Interviewer: The target is a bacterial DUF3303 domain-containing protein, and the site is a largely helical surface bordered by strands and loops. The binder is a 92-residue minibinder.

Target sequence: MGQMYLHRFAYRDGVAKAEIDAAWAEAMRTFAKSGNWGGVERGITHHKTYGTSWGGYVLFEADDPEALARYQAYQLQHYAHAVEITIEPLYDMDSALADAIGSWR

Starting binder sequence: MKKKELYTDEEFEELLEEFIDELMEIDDIEDLIDYALEFAEENFEGELKELALKLIEEYKKEVVNAPVHHVAAGLVQILMKARKEVLKKKNQ

Structure prediction before any mutation:
């Protein structure tokens, strides 16, 4: 069980369609090979990809900081010219709240 | 091309490479879906084919106005999901 992360990507203004197409082709090949958008062989578990009109979101788990760093470095190295990228940890607030107030229920 | 239900990892990766190459030449959602259905019919057999076709048809209903690249990426994930489920059943 790893740490959950939210990876957000947003298309930059002024990027040529051909660059976005090439980025998606590379991303799809990376995903087909590794099962995640970062091309990381071990330590990343992909959960979901959501598309929006401006980009999208990815939910994934990283087993340790090294796996996260590889995932993030891949995104920056390959796609930062086409998308703005943020990756942030997610914490299960419902589980934490249930533990803290469980005796009230 | 000879249809299979069970591809090795290397065979399936090569198949997905071909699939991705062709998807990148298509810029319309209906054409992407039609191509994915044809691809599954031509390359898959048995439970792999049946599940892939089912998942693609369900996906078609969900992607009415999605960006073209997002639909293409989703179709790759669908073929991988179908294979994963078939392998899971055969191993367990």

How do they meet?

Designer: Every structure and outcome here is a computational prediction, judged at the interface, and none is measured. Binder helix 1 lays Leu16, Ile20 and Met24 along the target helix bearing Ala25, Met28 and Ala32, while binder Glu17 and Asp21 form salt bridges with target Arg29. Binder helix 4, from His69 to Met80, covers target Trp24, Met28 and Phe31, and hydrogen-bonds to Tyr11 and Thr49.

Interviewer: Each round builds on the best design so far, the reference. What does Met24His, in helix 1, do?

Designer: It makes the design far less likely to bind, by the model. Binder Met24 rests against target Asp21, Ala25 and Met28, whereas the histidine variant has no reliable placement. A rigid, polar ring probably replaces that flexible, nonpolar chain poorly.

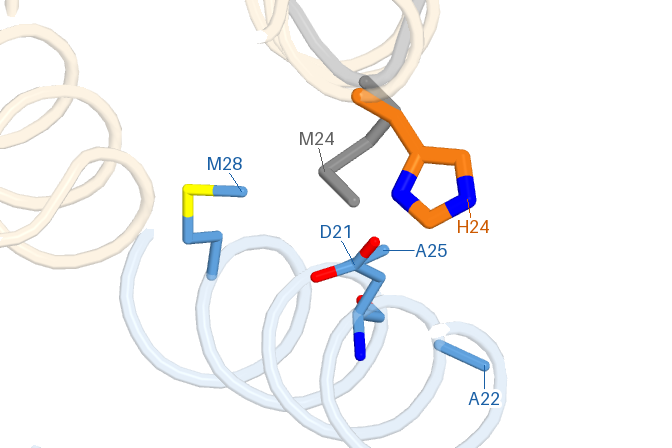
Met24His is shown with the old side chain gray, the new one orange, and target Asp21, Ala25 and Met28 blue. Throughout, dashed lines are the polar contacts of just the one model drawn; a bond that most other predictions lack is treated as absent in the text.

Interviewer: What about Ala73Phe, in helix 4?

Designer: That underperforms in silico. The alanine's methyl group sits against target Trp24 and Met28. Phenylalanine may be too bulky there, though the predicted complex is too uncertain to show its contacts.

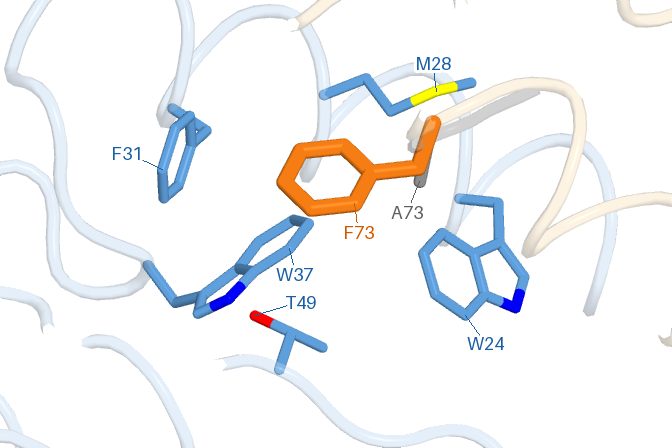
Ala73Phe appears with target Trp24, Met28, Phe31 and Trp37.

Interviewer: And Ile20Gln in helix 1, together with Met80Trp in helix 4?

Designer: The pair underperforms badly in silico. Binder Ile20 normally touches target Met28 and Arg29, and binder Met80 meets target Phe31 and Ala32. No dependable arrangement emerges for the variant, so the cause could be glutamine's polarity, tryptophan's bulk or both.

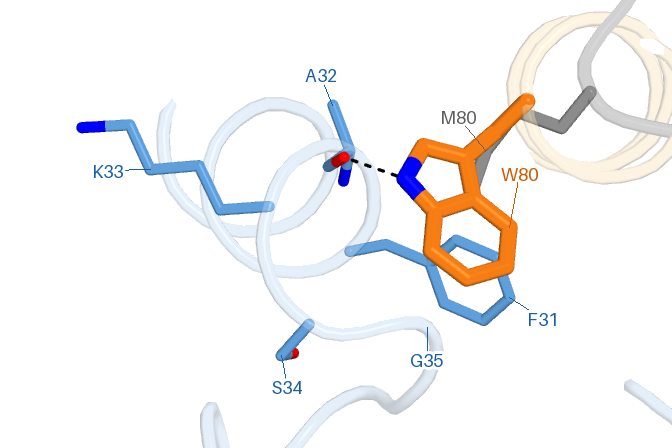
Met80Trp is drawn beside target Phe31, Ala32 and Lys33.

Interviewer: How does Ile20Val fare alone?

Designer: By the model, it is less likely to bind. Valine stays nonpolar but is a carbon shorter, so it may not reach target Met28 and Arg29 as isoleucine does. That is an inference, since its own contacts are unresolved.

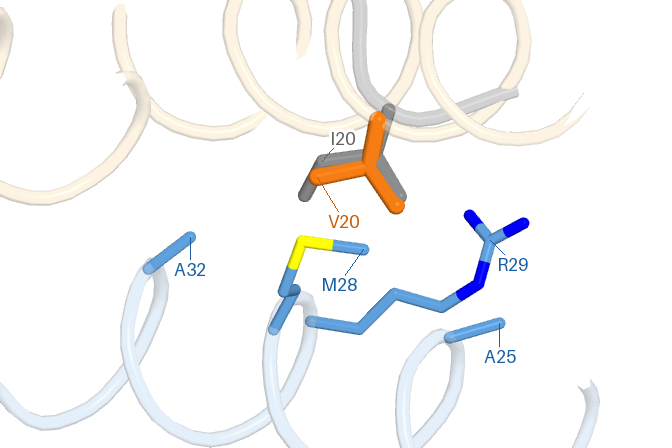
Ile20Val is shown with target Ala25, Met28, Arg29 and Ala32.

Interviewer: What happens with Ala73Val?

Designer: It underperforms the reference in silico. Valine keeps alanine's contacts with target Trp24 and Met28 and adds Trp37. However, binder Glu17 loses its salt bridge to target Arg29, and binder His70 comes away from target Trp24, suggesting that the branched side chain shifts the binder.

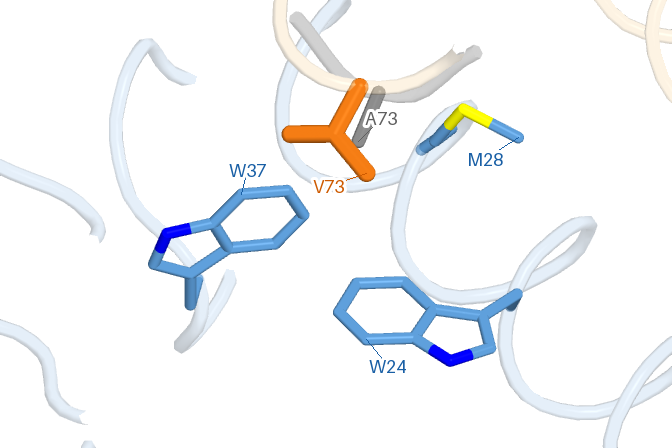
Ala73Val appears with target Trp24, Met28 and Trp37.

Interviewer: And Ala73Ser?

Designer: The model rates it less likely to bind too. Serine touches target Met28 and Trp37 but leaves Trp24. Binder Glu17 parts from target Arg29, and binder Gln77 loses its hydrogen bond to target Thr49. Even an added hydroxyl seems to disturb the fit.

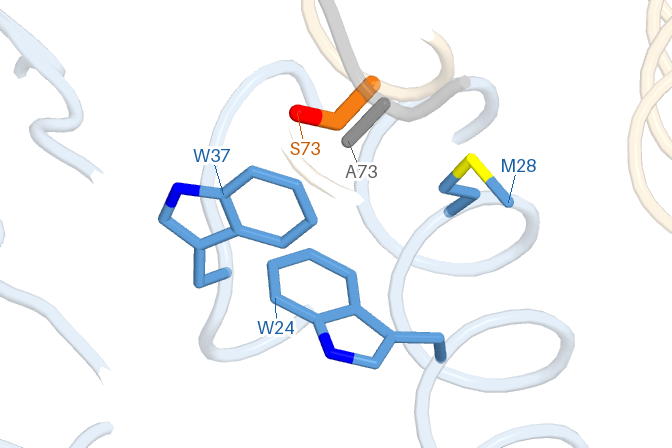
Ala73Ser is drawn with target Trp24, Met28 and Trp37.

Interviewer: What does Gln77Met, in helix 4, do?

Designer: It outperforms in silico and becomes the reference. Glutamine lies against target Phe31 and hydrogen-bonds to Thr49. Methionine gives up that bond but contacts Phe31, Trp37 and Thr49. This largely aromatic patch apparently favors nonpolar packing over the hydrogen bond.

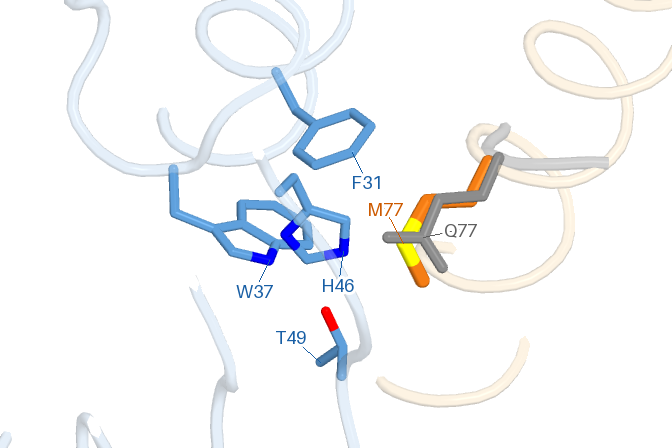
Gln77Met is shown with target Phe31, Trp37, His46 and Thr49.

Interviewer: With Met77 in place, what about His69Trp, in the same helix?

Designer: That design is far less likely to bind, by the model. Histidine touches target Trp24, and tryptophan extends to target Tyr11 and Ile20 as well. Those added contacts do not explain the drop, though the larger ring may be hard to accommodate.

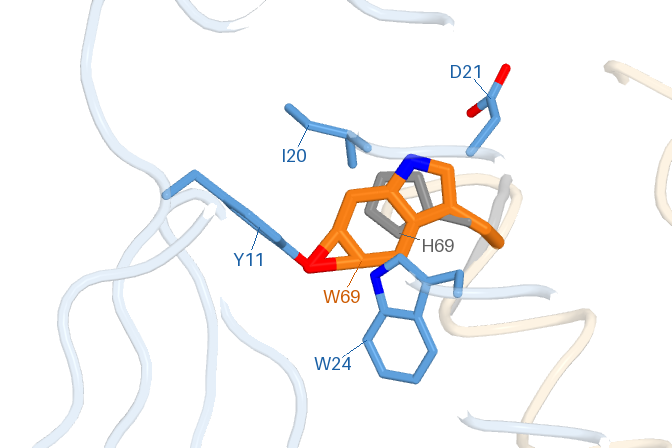
His69Trp appears with target Tyr11, Ile20, Asp21 and Trp24.

Interviewer: How does Ala73Trp do?

Designer: In silico, it underperforms by a wide margin. Tryptophan reaches beyond target Trp24 and Met28 to Phe31 and Trp37, but binder Leu16 loses target Ala32. It may act as a wedge, lifting part of helix 1 away.

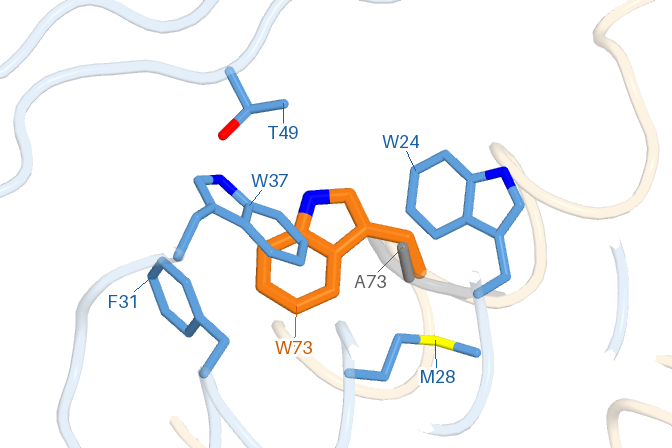
Ala73Trp is drawn among target Trp24, Met28, Phe31 and Trp37.

Interviewer: And Met77Ser?

Designer: Binding becomes less likely, by the model. Where methionine spans target Phe31, Trp37 and Thr49, serine only grazes Phe31. It is probably too short and polar to cover the patch.

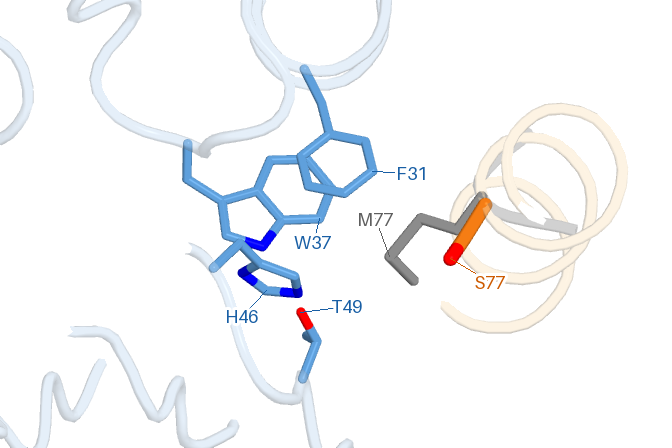
Met77Ser is shown with target Phe31, Trp37, His46 and Thr49.

Interviewer: What comes of Glu13Ile, in helix 1, with Ala73Thr?

Designer: Together they underperform in silico. Isoleucine touches target Lys33, as glutamate does, while threonine adds target Trp37 to alanine's contacts with Trp24 and Met28. The result fits the other replacements of Ala73, but this round cannot separate the two substitutions.

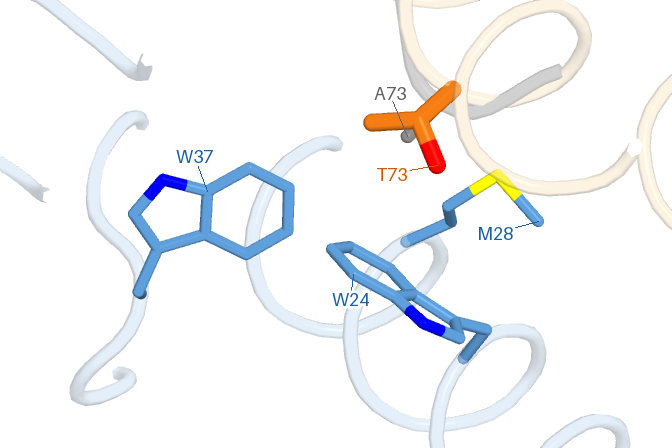
Ala73Thr appears with target Trp24, Met28 and Trp37.

Interviewer: And His69Tyr with Ala72Ser, both in helix 4?

Designer: This pair is less likely to bind, by the model. Tyrosine keeps target Trp24 and adds Tyr11 and Ile20, as tryptophan does. Serine settles against target Met28, which binder Ala72 only brushes in the reference. A large ring or a hydroxyl beside a nonpolar residue could each be the cost.

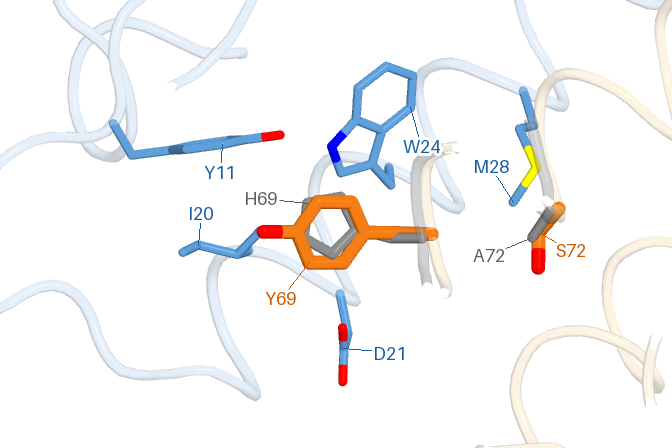
His69Tyr and Ala72Ser are drawn with target Tyr11, Ile20, Trp24 and Met28.

Interviewer: What about Met24Pro in helix 1 with His70Gln in helix 4?

Designer: They underperform heavily in silico, with no trustworthy bound structure. In the reference, binder Met24 covers target Asp21, Ala25 and Met28, while binder His70 hydrogen-bonds to target Tyr11 and touches Trp24 and Gly51. Proline tends to disrupt helices and glutamine lacks histidine's ring, so either might be responsible.

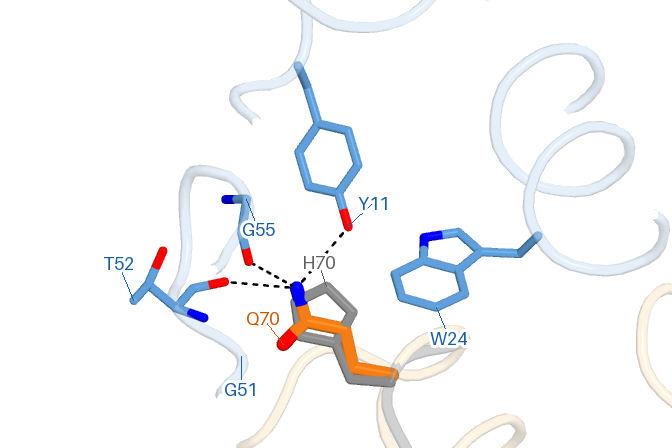
His70Gln is shown with target Tyr11, Trp24 and Gly51.

Interviewer: How does Met24His fare now that the reference carries Met77?

Designer: Again the model finds it far less likely to bind. Histidine keeps target Asp21 and Ala25 but loses Met28. Binder Asp27 gains a salt bridge to target Lys17 while nearing the like-charged target Asp21, and binder His70 gains a hydrogen bond to the backbone of target Gly55. The new bonds apparently cannot offset the lost packing and possible repulsion.

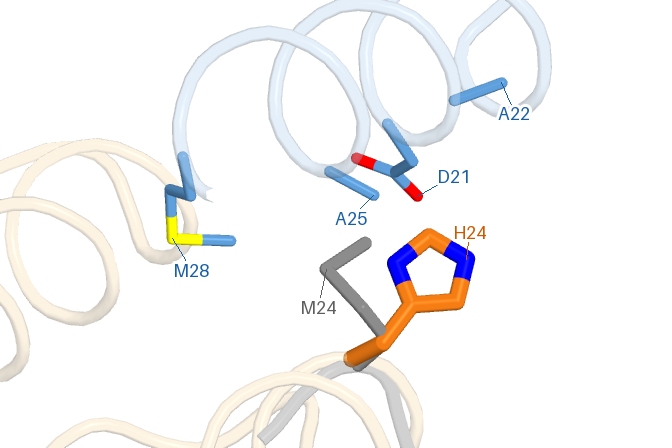
Met24His appears with target Asp21, Ala22, Ala25 and Met28.

Interviewer: And His69Asn?

Designer: It is more likely to bind, by the model, and joins Met77 in the reference. Asparagine preserves histidine's contact with target Trp24 and adds a hydrogen bond to target Asp21. A compact donor for that carboxylate seems to suit this spot better than a large ring.

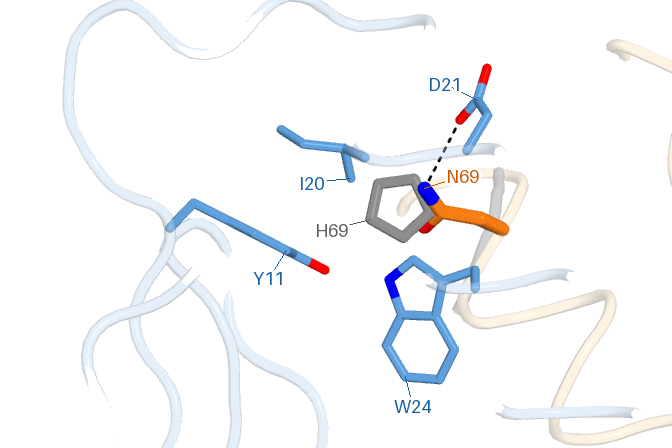
His69Asn is drawn with target Tyr11, Ile20, Asp21 and Trp24.

Interviewer: What about Glu13Val with Glu25Lys, both in helix 1?

Designer: The combination outperforms the reference in silico, and both are kept. Valine touches target Lys33 just as glutamate does, and binder position 25 makes no consistent target contact before or after. These contacts leave the gain unexplained, and neither substitution can be credited alone.

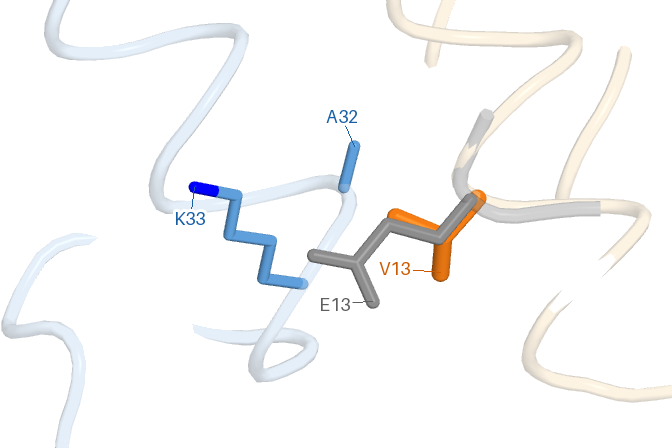
Glu13Val is shown with target Ala32 and Lys33.

Interviewer: Which design comes out best overall?

Designer: The one carrying Glu13Val, Glu25Lys, His69Asn and Gln77Met, which far outperforms the starting design in silico.

Its sequence is: MKKKELYTDEEFVELLEEFIDELMKIDDIEDLIDYALEFAEENFEGELKELALKLIEEYKKEVVNAPVNHVAAGLVMILMKARKEVLKKKNQ

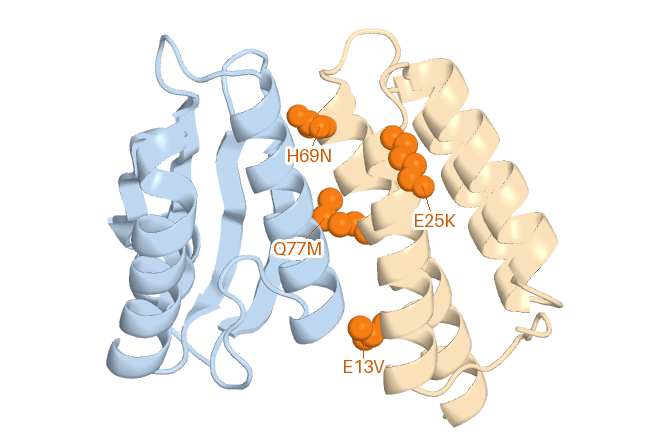
The whole final complex shows the target pale blue, the binder pale orange and the substituted side chains as orange spheres.

Interviewer: So what does this target want from a binder?

Designer: The predictions favor close nonpolar packing around target Trp24, Met28, Phe31 and Ala32. On binder helix 1, that means Leu16, the full reach of Ile20 and a flexible Met24. On helix 4, it means small alanines at 72 and 73, Val76, and long nonpolar methionines at 77 and 80.

Around that core, they favor well-placed polar partners: binder Asn69 for target Asp21, and binder His70 for target Tyr11. In the best design, binder Asp21 and Glu17 also form salt bridges with target Arg29 and Lys33, respectively. Binder Val13 and Lys25 are supported only as a pair.

On the binder, the predictions argue against anything larger than alanine at 73, large aromatics at 69, histidine at 24, valine at 20 and serine at 77. Touching more of the target is not enough, since a side chain can gain neighbors while contacts elsewhere are lost.